The target was ferroxidase, with this sequence: MADRSILSDDNETKRREIIEGLTRAYWMEIETVMSYIAASTNPDGVRAQEVIESLKRDIAEELGHAQQFAQRIKELYGQVPGSLEFKAEQNYLQPGPDQTDLTGLIRGVIQAERGAVDHYTRLIELCDGVDYVTQDMVIQILKDEEGHLRLFEGFLKEFEPRA

The starting minibinder had this sequence: RRRYLEETLRELQRILRQVQARLRAVNAAGSDSVWAQLDRENYRDQIAFVEENIRRVEARLAAL

Computed backbone of the complex, before any changes:
Amino acid sequence: MADRSILSDDNETKRREIIEGLTRAYWMEIETVMSYIAASTNPDGVRAQEVIESLKRDIAEELGHAQQFAQRIKELYGQVPGSLEFKAEQNYLQPGPDQTDLTGLIRGVIQAERGAVDHYTRLIELCDGVDYVTQDMVIQILKDEEGHLRLFEGFLKEFEPRA
Amino acid sequence: RRRYLEETLRELQRILRQVQARLRAVNAAGSDSVWAQLDRENYRDQIAFVEENIRRVEARLAAL
């Protein structure tokens, strides 16, 4: 009977697919760290403080996630790519001209968190039945991202006019 | 006021073209992998996000 371990030669094709997903997650977390440093530094105004503090806490958490993804890539016989392979994708988190525009910032963060939730959900599904260690790790990370999303959706309600 | 909105609009339009080009490239590669499928979904979502921001900036410009 074929070995059911994700580490076996029989699972190489699936393992490569999981490594691709982990590598994309690694870059997403690295870019998010960069984006959140800017987003937690640039805003002006007293109303910005809760958003800034939330983003600052998130920076450390996202860096920890990147390190978990990197370690798992190695454990699966992959290689964590060097910085020259990085391709920026977070157009929705670029600084705007108005440093008091919190609504725009919050919308950008929500877009980023939704992208993470979608990616991690798909990675969890890919691991089902074949890579339980990666699955468990990504489930724990998804919990953090869903929490972030819900928090920022709450911030948005306060800043958007109600009909 | 007008100047920064016009600059923002030009940058958003440039971004829209870039994301549209990325979507075309993913489609041209023809991969059916789960990650290619997610790329298509994500680029479509980014296009919608940028188009909404363009609409908001255009509305502000029209109100000047």

Every structure and effect here came from computing and comparing predictions, and nothing was measured.

The first trial gave the binder arginine in place of Ile15, aspartate in place of Trp35, tyrosine in place of Phe49 and aspartate in place of Arg56. When these were introduced, predicted binding declined sharply. Trp35 had lain against the target's Glu20, Gly21, Arg24, His119, Arg122, Leu123 and Leu126 and hydrogen-bonded to the backbone of Glu17. A small acid would probably fill that space poorly, but the variant could not be placed reliably, and no single replacement could be blamed.

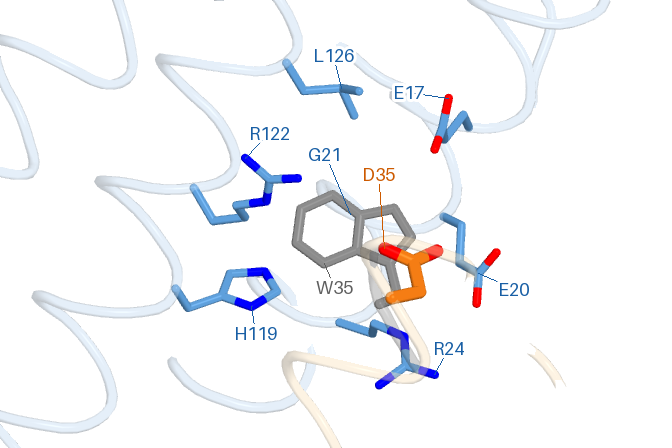
Aspartate in place of Trp35, laid onto the earlier pose near the target's Glu20, Arg24 and His119, with the old side chain gray, the new one orange and target residues blue. Dashes in these pictures mark polar contacts in a single prediction; the discussion ignores those that don't recur across predictions.

Within the binder, leucine in place of Tyr43 decreased predicted affinity. The tyrosine had hydrogen-bonded to the target's Glu89, which a leucine side chain cannot do. That loss was a plausible cause, although the variant's position on the target was uncertain. The starting design remained the running best.

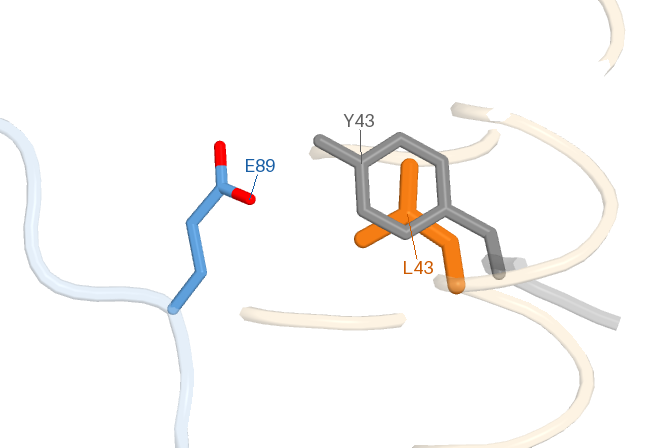
Leucine in place of Tyr43, beside the target's Glu89.

Applied to the running best, glutamine in place of Val50 favored predicted binding. Valine had made no lasting contact, whereas the longer, polar glutamine hydrogen-bonded to Asn91 in a target loop. The binder's Gln46 also gained a hydrogen bond to that asparagine, and its Asn53 gained one to the target's Arg107. An amide apparently suited this polar neighborhood, and Gln50 was carried forward.

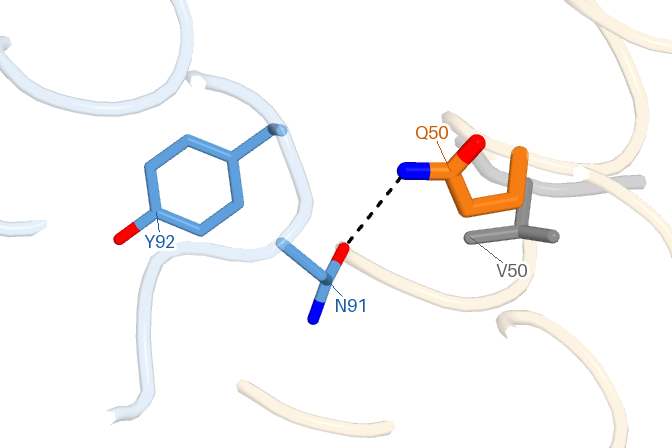
Glutamine in place of Val50, near the target's Asn91 and Tyr92.

The next trial introduced glutamine in place of Arg22, phenylalanine in place of Tyr43, leucine in place of Phe49 and leucine in place of Arg60, and what we got was a large decline in predicted binding. The target's Glu89 lost its salt bridge to binder position 22 and its hydrogen bond to position 43. Leu49 still touched the target's Gln111 but gave up Tyr92, Arg107 and Gly108, and the binder's Gln50 lost its hydrogen bond. Any of these losses could have contributed, and the set was dropped.

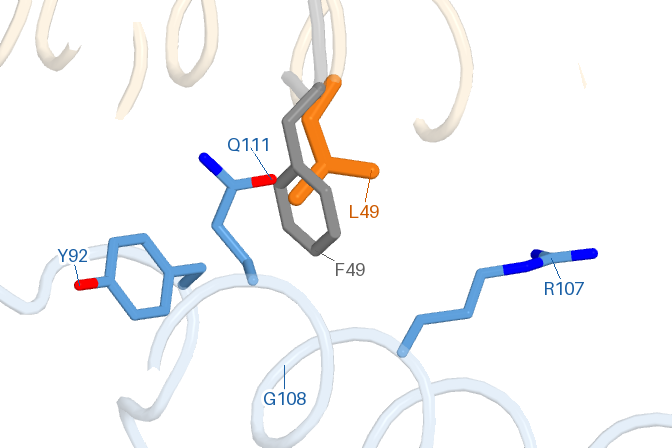
Leucine in place of Phe49, with the target's Tyr92, Arg107, Gly108 and Gln111.

When lysine in place of Arg22 was introduced into the running best, predicted binding held steady. Lysine kept the salt bridge to the target's Glu89, while shedding both a hydrogen bond to the backbone of Ala88 and a close approach to the like-charged Lys87. Either positive side chain seemed to serve, and arginine stayed.

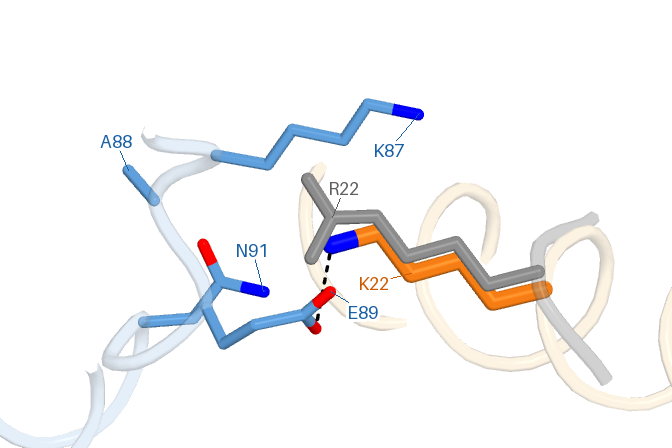
Lysine in place of Arg22, near the target's Lys87, Ala88 and Glu89.

Within the binder, serine in place of Leu38 left predicted affinity about the same. Leucine had rested on the target's His119, and serine touched Arg122 instead. This suggested that a bulky hydrophobic group was dispensable here. The running best did not change.

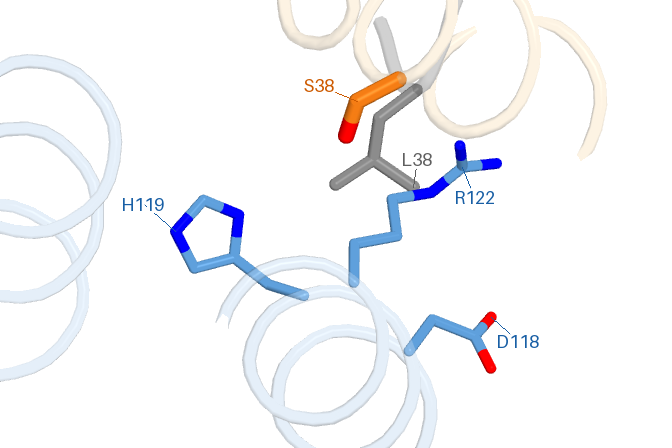
Serine in place of Leu38, with the target's Asp118, His119 and Arg122.

Applied together to the running best, leucine in place of Tyr4, isoleucine in place of Val34 and serine in place of Leu38 favored predicted binding. Binder position 4 lost its contact with the target's Pro97, position 34 shifted from the target's Arg122 to Glu17, and Ser38 again met Arg122. Since serine alone had been neutral, the gain probably involved the other replacements, though the contacts offered no clear reason. All three were carried forward.

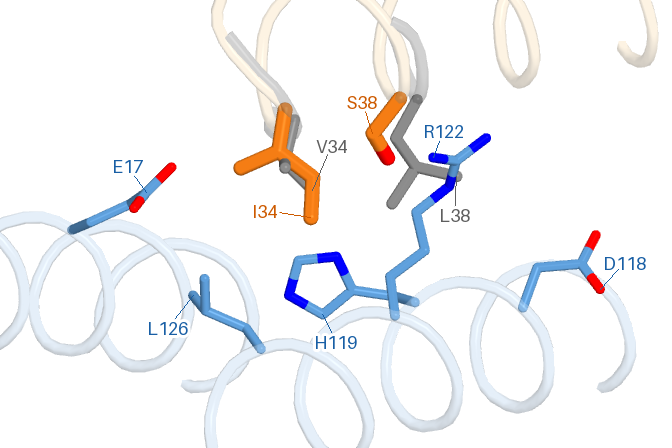
Isoleucine in place of Val34 and serine in place of Leu38, near the target's Glu17, His119 and Arg122.

Then came tyrosine in place of Leu4, glutamine in place of Ser38 and isoleucine in place of Gln50, and the result was a steep decline in predicted binding. Gln38 made new hydrogen bonds to the target's Asp118 and His119, while Tyr4 only grazed Pro97. Ile50, however, lost the hydrogen bond to the target's Asn91, and the link from the binder's Asn53 to the target's Arg107 went too. Given what Gln50 had achieved alone, its removal was a likely contributor. None of this was kept.

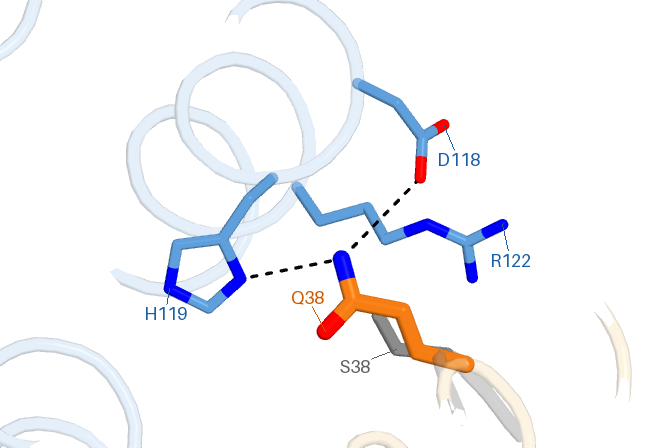
Glutamine in place of Ser38, with the target's Asp118, His119 and Arg122.

When tyrosine in place of Leu4, tyrosine in place of Glu11 and glutamine in place of Ser38 entered the running best, predicted binding declined. Yet Tyr4 lay against the target's Pro97 and Asp98 and hydrogen-bonded to the proline's backbone, Tyr11 brushed the target's Gln94, and Gln38 repeated its hydrogen bonds. These added contacts did not explain the decline, and the variant was set aside.

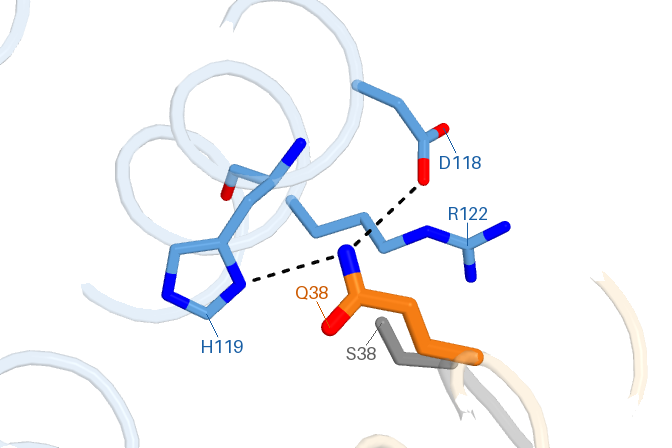
Glutamine in place of Ser38 in this variant, beside the target's Asp118, His119 and Arg122.

Within the binder, lysine in place of Arg22, now tried on the newer running best, did not appreciably alter predicted affinity. This time lysine preserved both the salt bridge to the target's Glu89 and the hydrogen bond to the backbone of Ala88. The two bases again looked interchangeable, and arginine remained.

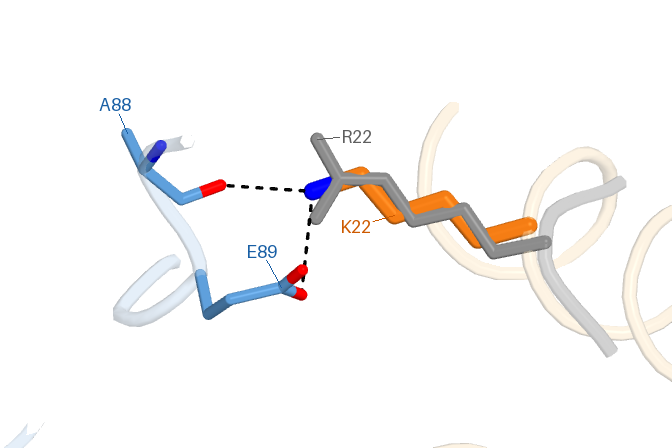
Lysine in place of Arg22, beside the target's Ala88 and Glu89.

Applied to the running best, leucine in place of Ile15 was neutral for predicted binding. Isoleucine had touched the target's Asn91; leucine kept that contact, added a backbone hydrogen bond with it and reached Gln94. The start of the binder's first helix also settled against the target's Pro97 and Asp98. The broader contact brought no evident benefit, and the replacement was not adopted.

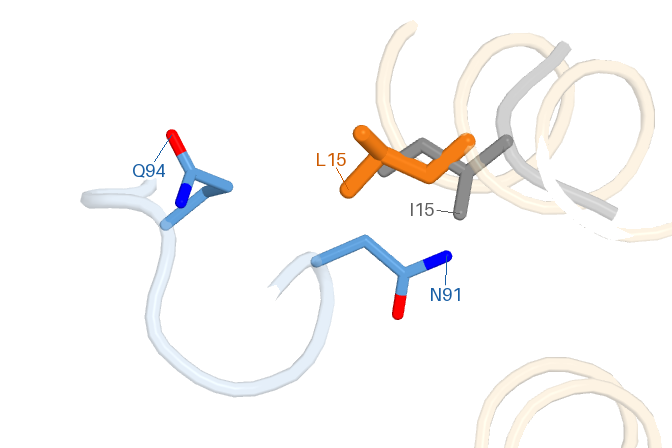
Leucine in place of Ile15, near the target's Asn91 and Gln94.

With tryptophan in place of Ser38, tyrosine in place of Gln46, tyrosine in place of Asn53 and tryptophan in place of Arg56, what we got was a large fall in predicted binding. Each ring found target surface: Trp38 at His119 and Arg122, Tyr46 at Tyr92 and Gln111, Tyr53 around Gly104, and Trp56 at Thr103 and Glu160. But the old side chains' hydrogen bonds to the target's Asn91 and Arg107 and salt bridge to Glu160 vanished, as did the bonds from the binder's Arg22 and Trp35 to the target backbone. So much bulk on the second helix may have disturbed the fit, and the running best stood.

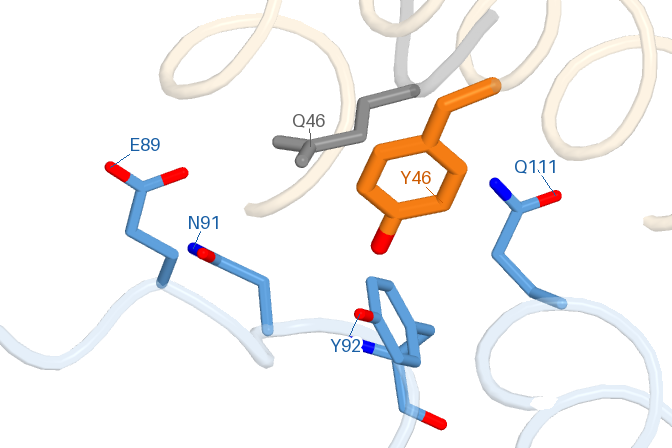
Tyrosine in place of Gln46, with the target's Glu89, Asn91, Tyr92 and Gln111.

When tryptophan in place of Ile34, glutamate in place of Trp35 and glutamine in place of Ser38 were introduced, predicted binding dropped steeply. Trp34 covered part of the target patch that Trp35 had occupied, but Glu35 brought a negative charge close to the target's Glu20. Farther away, the binder's Arg22 lost its salt bridge and Gln50 its hydrogen bond. A tryptophan one position over apparently could not compensate in this combination, which was discarded.

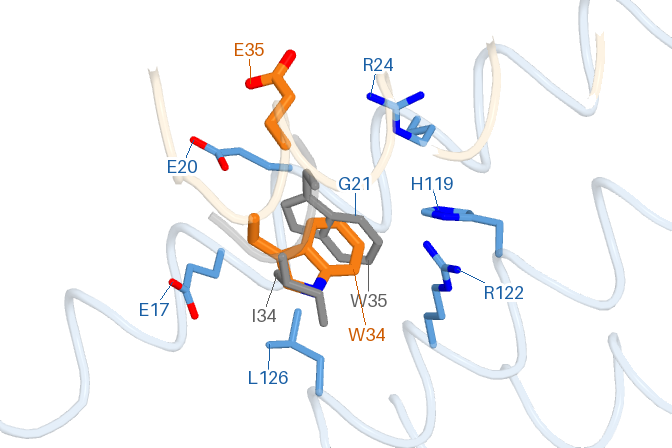
Glutamate in place of Trp35 and tryptophan in place of Ile34, near the target's Glu20, Gly21, His119 and Arg122.

Within the binder, methionine in place of Ser38 made no real difference to predicted affinity. It spread across the target's Asp118, His119 and Arg122, where serine had touched only the arginine. As with leucine earlier, extra hydrophobic contact here seemed to add little, and serine stayed.

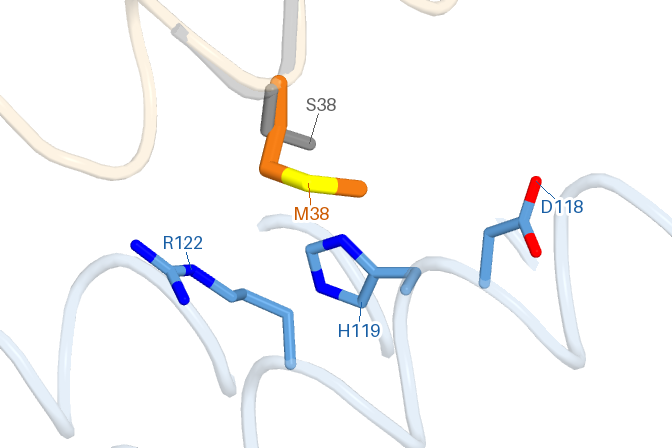
Methionine in place of Ser38, with the target's Asp118, His119 and Arg122.

Applied to the running best, histidine in place of Glu11, leucine in place of Ile15, lysine in place of Arg22 and tyrosine in place of Phe49 favored predicted binding. Glu11 had lacked a stable partner, but histidine hydrogen-bonded to the backbone of the target's Pro95 and leaned on Gly96 and Pro97. Tyr49 kept the ring contacts with the target's Tyr92, Arg107 and Gln111 and added a hydrogen bond to the backbone of Gly108, presumably through its hydroxyl. Leu15 and Lys22 had each been neutral alone, which pointed toward His11 or Tyr49 without isolating either. All four were carried forward, despite lost polar links to the target's Arg107 and Glu160.

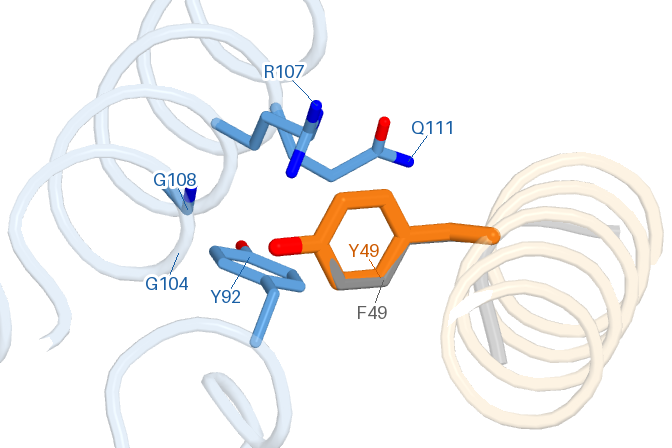
Tyrosine in place of Phe49, among the target's Tyr92, Arg107, Gly108 and Gln111.

The next trial brought tyrosine in place of Leu4, asparagine in place of Trp35 and valine in place of Gln50, and with them came a decline in predicted binding. Asn35 hydrogen-bonded to the backbone of the target's Glu20 and touched Arg24, but covered far less than tryptophan had, with the binder's Ile34 taking over some of that surface. Val50 lost hold of the target's Asn91. Both losses plausibly mattered, and the running best was retained.

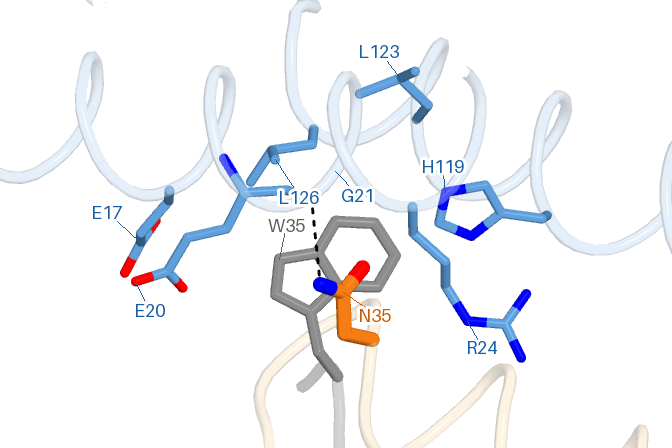
Asparagine in place of Trp35, near the target's Glu20, Arg24, His119 and Leu123.

When alanine in place of Glu7 was introduced into the running best, predicted binding held steady. Both residues rested against the target's Pro97, so that contact seemed to need neither a charge nor a long side chain. Glutamate stayed.

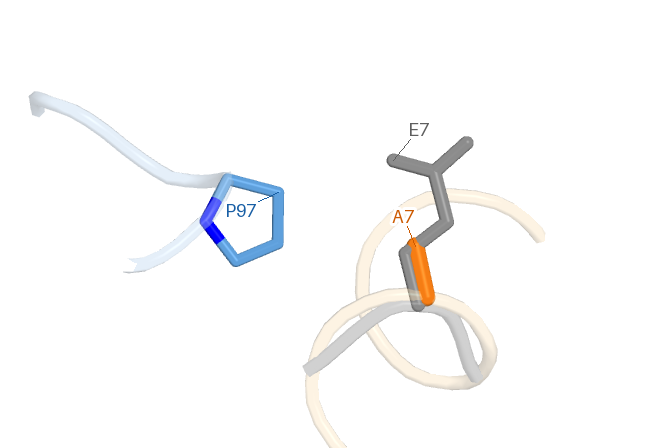
Alanine in place of Glu7, beside the target's Pro97.

Within the binder, histidine in place of Leu12, alanine in place of Val19 and lysine in place of Asp45 increased predicted affinity. Before and after, position 12 had no persistent target contact and position 19 only skimmed the target's Asn91. Asp45 had just brushed the target's Gln111, whereas lysine formed a salt bridge with the target's Asp118. That charge reversal was the most likely explanation, although it was never tried alone. All three replacements were kept.

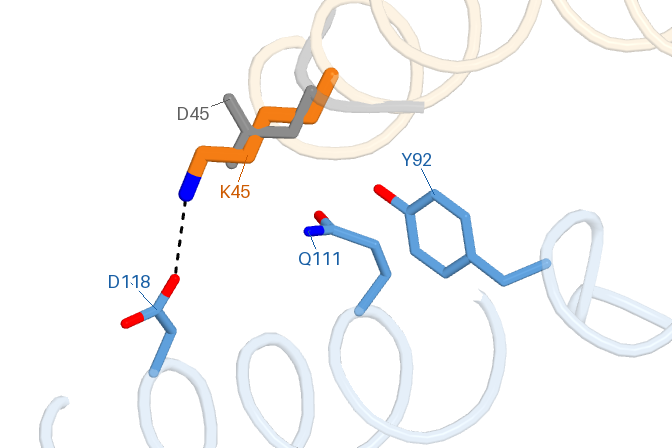
Lysine in place of Asp45, with the target's Tyr92, Gln111 and Asp118.

That design was the best overall, with a confidently modelled interface and far better predicted binding than the start. Its sequence was: RRRLLEETLRHHQRLLRQAQAKLRAVNAAGSDSIWAQSDRENYRKQIAYQEENIRRVEARLAAL

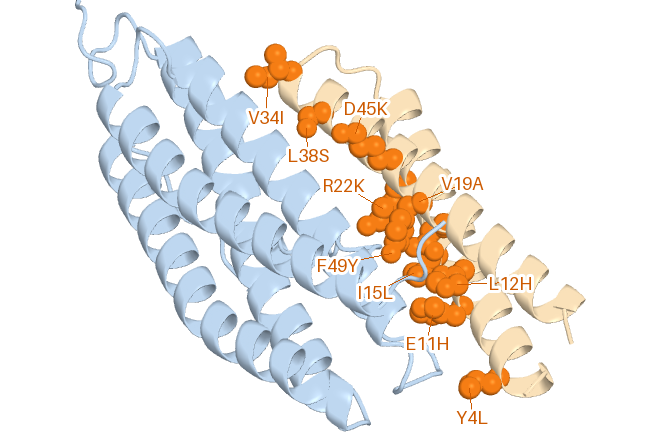
The whole final complex, with the target pale blue, the binder pale orange and the side chains that differ from the start as orange spheres.

So what did this target want from a binder? Against its helices, the predictions favored tryptophan at binder position 35, spanning the patch around the target's Gly21, His119 and Leu123. They also favored designs with an aromatic ring at 49, where tyrosine could reach the backbone of the target's Gly108, and a positive charge at 45, facing the target's Asp118. These preferences were all inferred from combined replacements.

Along the target's loop, the predictions favored polar partners. The clearest, each tested alone, were glutamine at binder position 50 for the target's Asn91 and tyrosine at 43 for its Glu89. Either arginine or lysine at 22 paired with that same glutamate, and histidine at 11 may have helped by bonding to the loop's backbone. Elsewhere there was latitude: position 7 accepted glutamate or alanine, 15 isoleucine or leucine, and 38 leucine, serine or methionine.

The predictions went against designs with an acid or a small polar residue at 35, a branched hydrophobic residue at 50, no hydroxyl at 43, or several new large rings on the second helix. Every combination that restored tyrosine at 4 or put glutamine at 38 also fared worse, even when it added hydrogen bonds, so extra contact alone was a poor guide to predicted binding.